The target is a DUF1858 domain-containing protein from Eubacteriales, possibly a single domain of it.

Target sequence: MDLQNNEITIGALISNGAAKALLKKEFPEVANPLMLQMAKKMTLASVLNLARDRYPQEKIQRVLLELQAL

Starting antibody Fv, with heavy (HC) and light (LC) chains each numbered sequentially: VH: QVQLVQSGAEVKKPGASVKVSCKAFGYTFTYNDIHWVRQAPGQGLEWVGWIIPKNGNTRYAQKFQGRVTMTRDTSISTAYMELSRLRSDDTAVYYCARPLSFLHIILDSWGQGTMVTVSS VL: DIQMTQSPSSVSASVGDRVTIACQASQYIDDNLNWYQQRPGKAPQLLIYAASSLYSGVPSRFSGSGSGTDFTLTINSLQPEDFATYYCQQGGGYTATFGGGTKLEIK

This is the structural model for those sequences.
Amino acid sequence: MDLQNNEITIGALISNGAAKALLKKEFPEVANPLMLQMAKKMTLASVLNLARDRYPQEKIQRVLLELQAL
Amino acid sequence: QVQLVQSGAEVKKPGASVKVSCKAFGYTFTYNDIHWVRQAPGQGLEWVGWIIPKNGNTRYAQKFQGRVTMTRDTSISTAYMELSRLRSDDTAVYYCARPLSFLHIILDSWGQGTMVTVSS
Amino acid sequence: DIQMTQSPSSVSASVGDRVTIACQASQYIDDNLNWYQQRPGKAPQLLIYAASSLYSGVPSRFSGSGSGTDFTLTINSLQPEDFATYYCQQGGGYTATFGGGTKLEIK
């Protein structure tokens, strides 16, 4: 799917059911329905900026490639 | 189940330092932040700061800037808070806490607290 | 720093009463306001997050409302276990600030 150079909002991203399922699979610690709803107005870029200080970079990059391939 | 277990009570003299530990269980320690909150006897809650375990980056409340140092040892899933140049008004229970996520400071898991007493 | 002002500092009430506790932020914080309950000798416990969302396991007699700068915790039909101290806390940025607390006492 088009991530709009990571400017897509989390709300728009998770409206795609396959994208939502992928995030729930790969980041179960933070990608529950409640957390995603709270983050819905944030851009993917903002969330990635926070996530890179907590998750391995290679996991983040792999998931981004998988999201783009949807 | 998330659990935060803190070190035991400390008694210190003015001018000393104290280092409180917080061991995390039930989640991947590097995927979320650790916050510290204190409460003087009969008083309210006071946020001290946070640490990001993966890289050691910290943010401190302005009141504690220059006296507090937060560190961690990721090999044993443990966060530390050190407070230096102690004074009697640093007497408090010190809590570690974990937020629901790193996106917002919503503290859903708390340690049992560590009493630090500063007396002459 | 964002200042959080709670009122009242204490309130006396009876079992079965409805109680409201107010919290005001010195700046706009959207809905980034949480409520905690603390019983004597215990760590605080999360009640409400994002102004109005009930945390898991919290009885439905608790509710939160507000956005921007003015927020309210409401407890309907007080129970004996609700006599505790309540704190609001802002946490939407890089720092957190607690209100001064409201002690709820039995009348």

All structures and binding effects here are computed predictions, not experimental measurements.

## Variant 1: HC Y31->R and LC Y49->L

With HC Y31->R and LC Y49->L, predicted affinity stays about where it was. HC Y31, in CDR-H1, rests against target E29, Y55 and P56, while arginine finds no steady partner. Framework residue LC Y49 touches target L34 and M38, and leucine keeps only M38.

The binder also shifts, gaining hydrogen bonds to the backbone of target D53 and a salt bridge from LC D31 to target K41, while HC K54 loses contacts. These changes may cancel out. The starting design remains the incumbent.

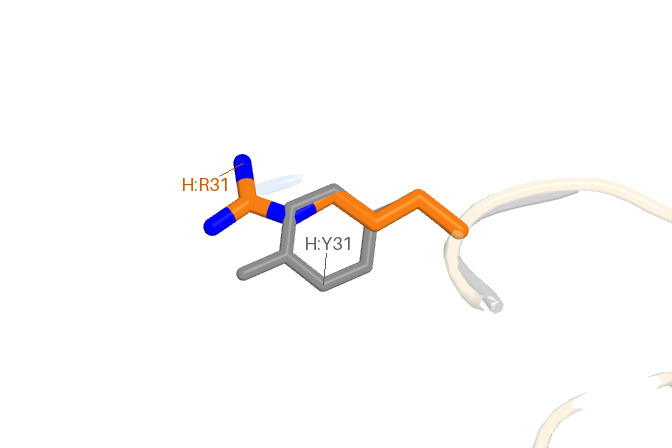
HC Y31->R, with the old binder overlaid on the new pose and no target residue near enough to draw; close-ups show old side chains in gray, new ones in orange and target residues in blue. The close-ups each come from a single predicted structure, whose polar contacts are dashed; some don't hold up in repeat predictions, and the text doesn't count them.

## Variant 2: HC N32->S and HC F102->R

Modeled here are HC N32->S and HC F102->R, which appear to impair binding severely. The variant has no reliable pose. In the incumbent, HC N32 only grazes target R54, but HC F102 in CDR-H3 nestles among target V30, L50, A51, R54 and Y55. Placing a positive charge in that largely nonpolar pocket, beside another arginine, is the likelier problem.

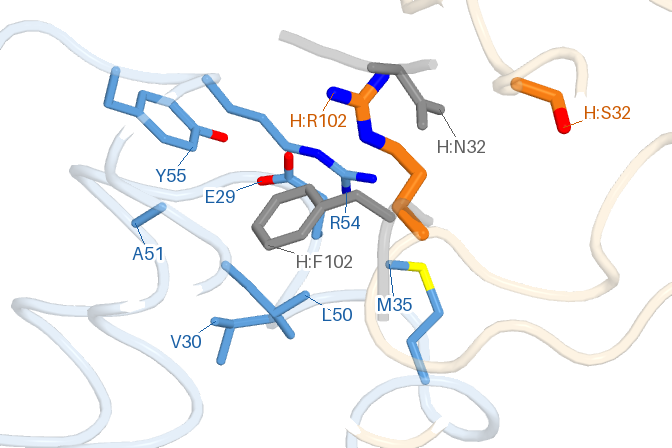
HC F102->R and HC N32->S, with target E29, V30, M35, L50, A51, R54 and Y55.

## Variant 3: HC S101->M and LC Y49->R

For predicted binding, HC S101->M with LC Y49->R is very harmful. The small HC S101 in CDR-H3 fits against target V30 and M35, and LC Y49 covers target L34 and M38. Methionine may crowd the first site, or arginine may suit the greasy second site poorly. With no trustworthy pose, the cause stays open.

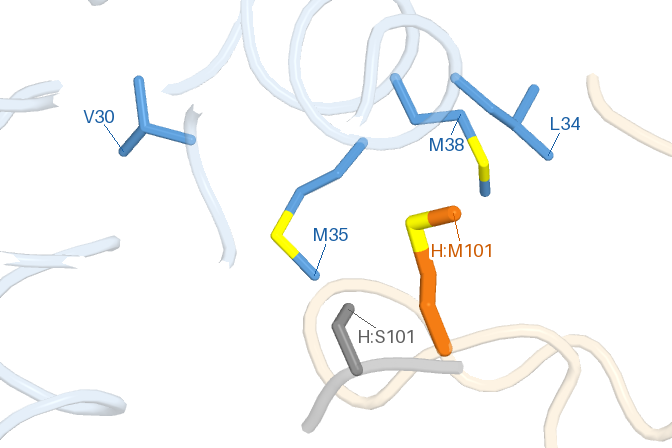
HC S101->M, with target V30, L34, M35 and M38.

## Variant 4: HC D33->W and HC H104->M

With HC D33->W and HC H104->M, the binder is expected to bind far less tightly. It can no longer be placed with confidence. In the incumbent, HC D33 in CDR-H1 forms a salt bridge with target R54, and HC H104 in CDR-H3 leans on target M38. Tryptophan removes the charge and adds bulk, making it the stronger suspect.

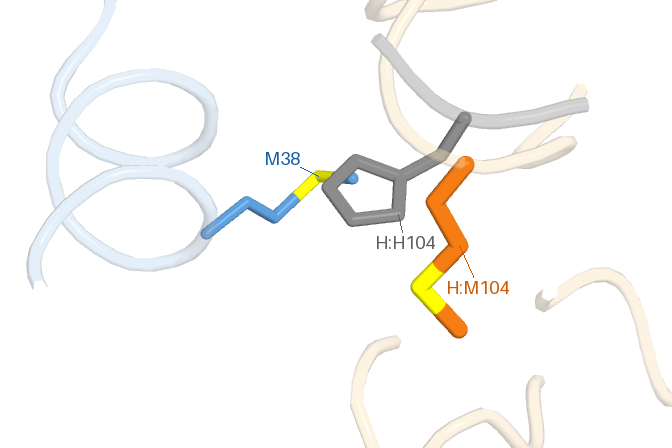
HC H104->M, with target M38.

## Variant 5: HC T28->L and HC D33->S

When HC T28->L and HC D33->S are applied, modeled binding weakens sharply. No convincing pose emerges. HC T28 in CDR-H1 only brushes target E29, so attention again falls on the salt bridge to target R54. Both a large and a small replacement for HC D33 now accompany steep losses, suggesting that its charge matters, though neither is tested alone.

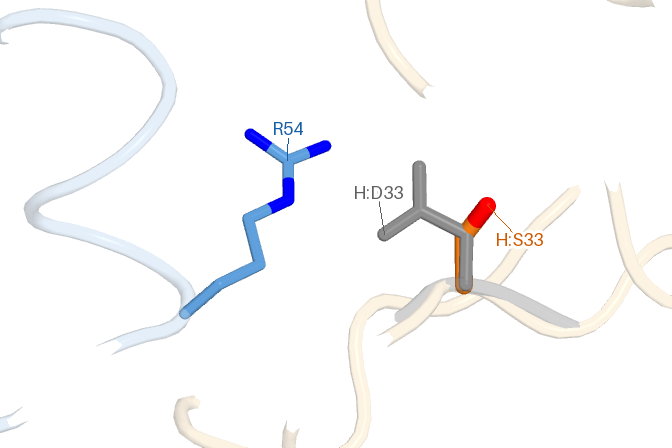
HC D33->S, overlaid on the earlier design's pose, with target R54.

## Variant 6: HC I52->E and HC F102->M

The variant with HC I52->E and HC F102->M is predicted to lose much of its affinity. Its placement is uncertain. HC I52 in CDR-H2 lies across target D53 and R54, where glutamate could be repelled by the aspartate. Methionine keeps HC position 102 nonpolar but gives up the flat, rigid ring that occupies the pocket. Either swap could be responsible.

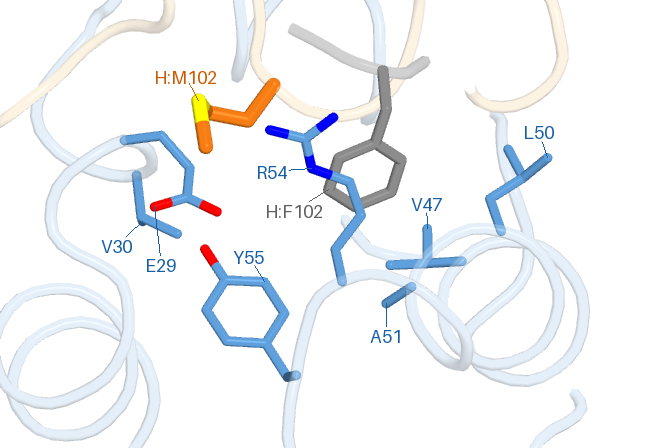
HC F102->M, with target E29, V30, V47, L50, A51, R54 and Y55.

## Variant 7: HC N32->H and HC H104->F

With HC N32->H and HC H104->F, predicted affinity rises. HC position 32 remains peripheral, trading a faint touch on target R54 for one on target E29. HC F104 keeps the histidine's contact with target M38 and also reaches target A39.

A larger, less polar ring plausibly suits this hydrophobic stretch of helix, although the swaps are not separated. The gain comes despite lost contacts between HC S101 and target M35, HC L103 and target L50, and LC Y49 and target M38. Both swaps enter the new incumbent.

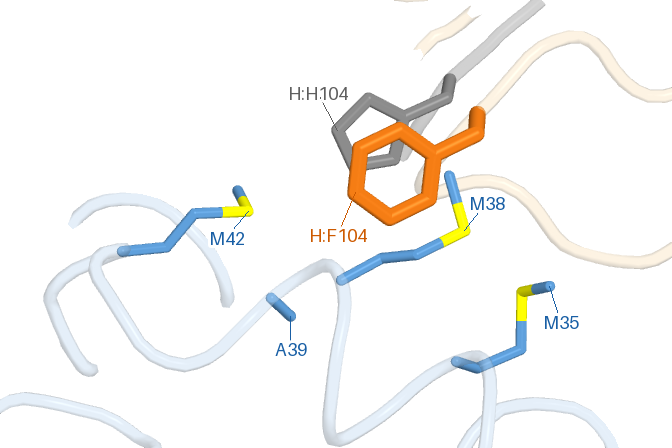
HC H104->F, with target M35, M38, A39 and M42.

## Variant 8: HC K54->R and HC N55->S

This model carries HC K54->R and HC N55->S, which appear to leave binding roughly unaffected. Both sit in CDR-H2. Like the lysine, the arginine lies along target D53, R54 and Y55. It adds target P56 and keeps the hydrogen bond to the backbone of target Y55, but loses the one to target R52.

Serine touches target D53 without the asparagine's hydrogen bond. HC N57 now supplies one, perhaps compensating. Neither swap is kept.

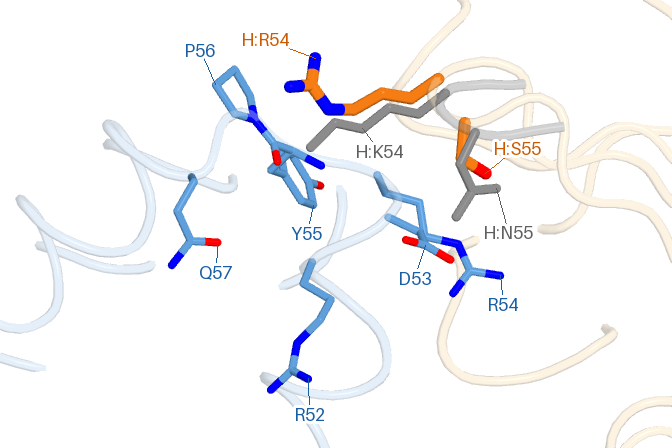
HC K54->R and HC N55->S, with target R52 through Q57.

## Variant 9: HC K54->R and LC Y49->S

For predicted binding, HC K54->R with LC Y49->S is beneficial. The arginine again spans target D53 through P56, this time with neither of the lysine's backbone hydrogen bonds. LC Y49, which meets target L34 and M35 in the incumbent, shrinks to a serine that scarcely reaches L34. Meanwhile, HC S101 regains target M35.

Removing the tyrosine might let CDR-H3 settle, but the contacts do not clearly explain the gain. This variant becomes the incumbent.

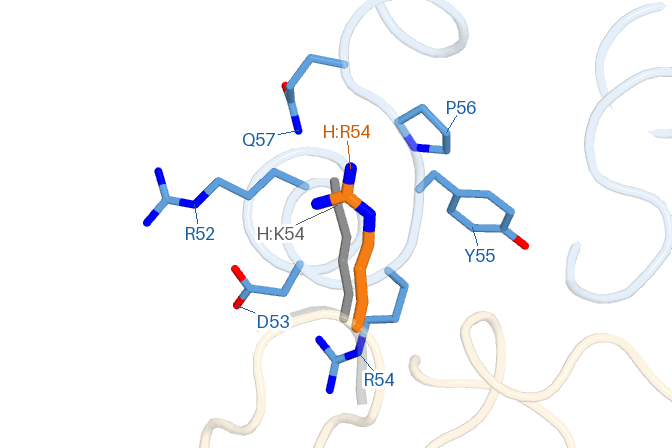
HC K54->R, with target R52 through Q57.

## Variant 10: HC S101->K and HC F102->I

With HC S101->K and HC F102->I, the binder is expected to bind much less tightly. Isoleucine holds target A51 and R54 but loses the ring's contacts with target V30, L50 and Y55. Lysine keeps target M35, leaves V30 and reaches target E29 and N32. Neighboring HC L103 and HC F104 pick up contacts, while HC L100 loses target M35. An underfilled pocket is a plausible cause.

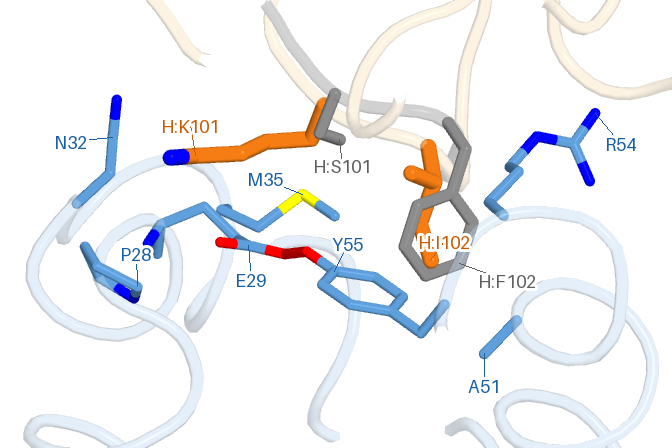
HC F102->I and HC S101->K, with target P28, E29, N32, M35, A51, R54 and Y55.

## Variant 11: HC I52->R and LC A50->N

When HC I52->R and LC A50->N are applied, binding is predicted to weaken greatly. There is no dependable pose to inspect. Arginine at HC position 52 would put a positive charge near target R54. LC A50 in CDR-L2 sits against target M38, where a larger, polar asparagine may also fit badly.

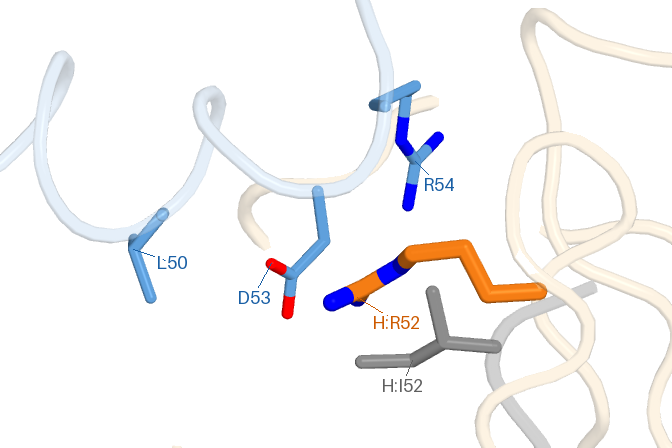
HC I52->R, with target L50, D53 and R54.

## Variant 12: HC L100->Y and HC F102->Y

The variant with HC L100->Y and HC F102->Y loses predicted affinity. In CDR-H3, HC Y100 keeps the leucine's contact with target M35 and adds target N32, while HC Y102 touches the same residues as phenylalanine. The contacts alone do not explain the loss. Burying a hydroxyl in the pocket could be costly, as could the extra bulk at HC position 100.

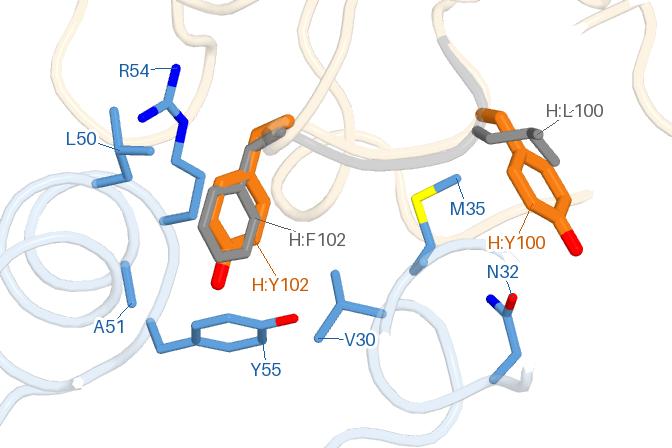
HC F102->Y and HC L100->Y, with target V30, N32, M35, L50, A51, R54 and Y55.

## Variant 13: HC T30->V and LC Y94->M

With HC T30->V and LC Y94->M, computed affinity rises. Valine in CDR-H1 only skims target R54, as threonine does. In CDR-L3, LC Y94 has a marginal contact with target L50, and methionine makes no lasting one. Direct contacts offer no explanation here, though an effect on loop shape is possible. Both swaps join the incumbent.

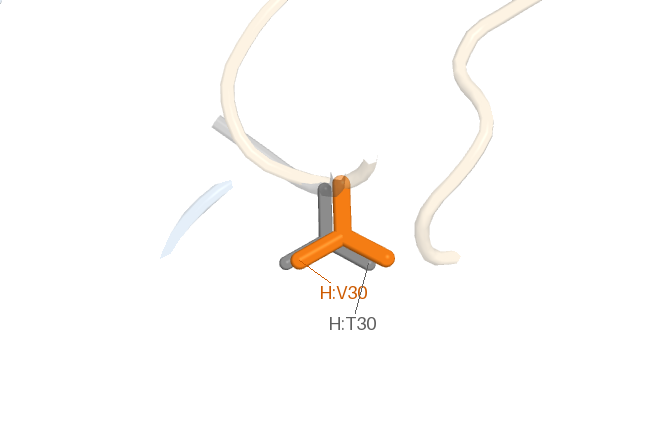
HC T30->V, with no target residue near enough to draw.

## Variant 14: HC V30->E and HC F102->L

Modeled in this case are HC V30->E and HC F102->L, which appear to impair binding. Glutamate, like valine, hardly reaches target R54 and forms no salt bridge. Leucine retains most of the pocket contacts but loses target A51, and HC S101 slips off target V30. This again suggests that being hydrophobic is not enough to replace the phenyl ring.

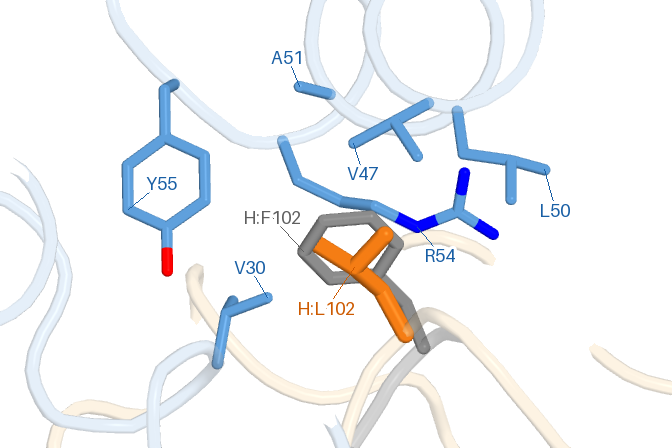
HC F102->L, with target V30, V47, L50, A51, R54 and Y55.

## Variant 15: HC Y31->R and HC N55->H

For predicted binding, HC Y31->R with HC N55->H is harmful. Arginine gains a salt bridge with target E29, but loses the tyrosine's contact with target Y55 and approaches the positive target K59. Histidine touches target D53 without the asparagine's hydrogen bond. These costs may outweigh the new bridge. Since HC Y31->R also appears in the roughly neutral variant 1, it cannot simply take the blame.

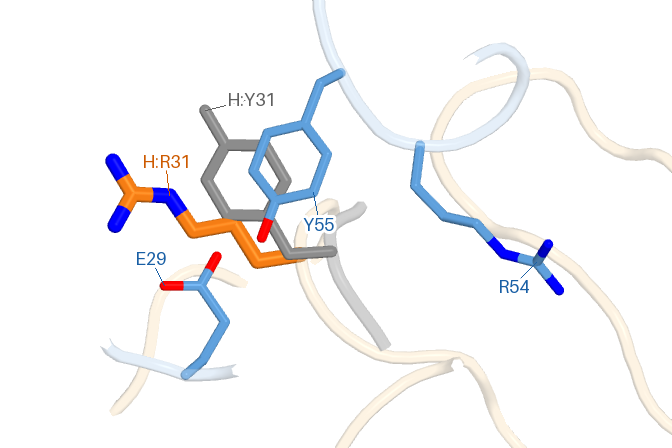
HC Y31->R, with target E29, R54 and Y55.

## What the target wants

The best design is variant 13, predicted to bind far better than the start. It carries HC T30->V, HC N32->H, HC K54->R, HC H104->F, LC Y49->S and LC Y94->M.

Final sequence: VH: QVQLVQSGAEVKKPGASVKVSCKAFGYTFVYHDIHWVRQAPGQGLEWVGWIIPRNGNTRYAQKFQGRVTMTRDTSISTAYMELSRLRSDDTAVYYCARPLSFLFIILDSWGQGTMVTVSS VL: DIQMTQSPSSVSASVGDRVTIACQASQYIDDNLNWYQQRPGKAPQLLISAASSLYSGVPSRFSGSGSGTDFTLTINSLQPEDFATYYCQQGGGMTATFGGGTKLEIK

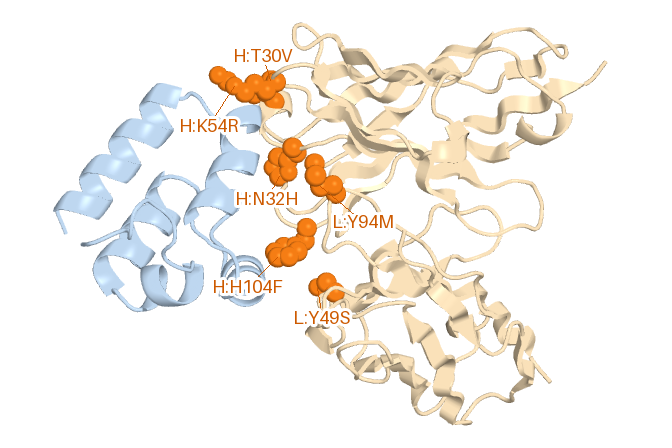
The final complex, with the target in pale blue, the binder in pale orange and side chains that differ from the start as orange spheres.

Because the swaps come in pairs, preferences at single positions are inferences. The predictions favor a hydrophobic CDR-H3 built around HC F102, in the pocket formed by target V30, L50, A51, R54 and Y55. Every variant that replaces this ring fares worse. Around it, the best design sets aromatic HC F104 against target M38 and A39, small HC S101 against target V30 and M35, and aliphatic HC L100, HC L103, HC I106 and LC A50 on the nearby nonpolar surface.

At the polar edge, the predictions favor acidic HC D33 paired with target R54, nonpolar HC I52 alongside, and a hydrogen bond to target D53, here from HC N55. HC Y31 and HC R54 both cover target Y55, while LC position 49 can be small.

They argue against removing the HC D33 charge, adding charge at HC positions 52 or 102, and placing a long side chain at HC position 101.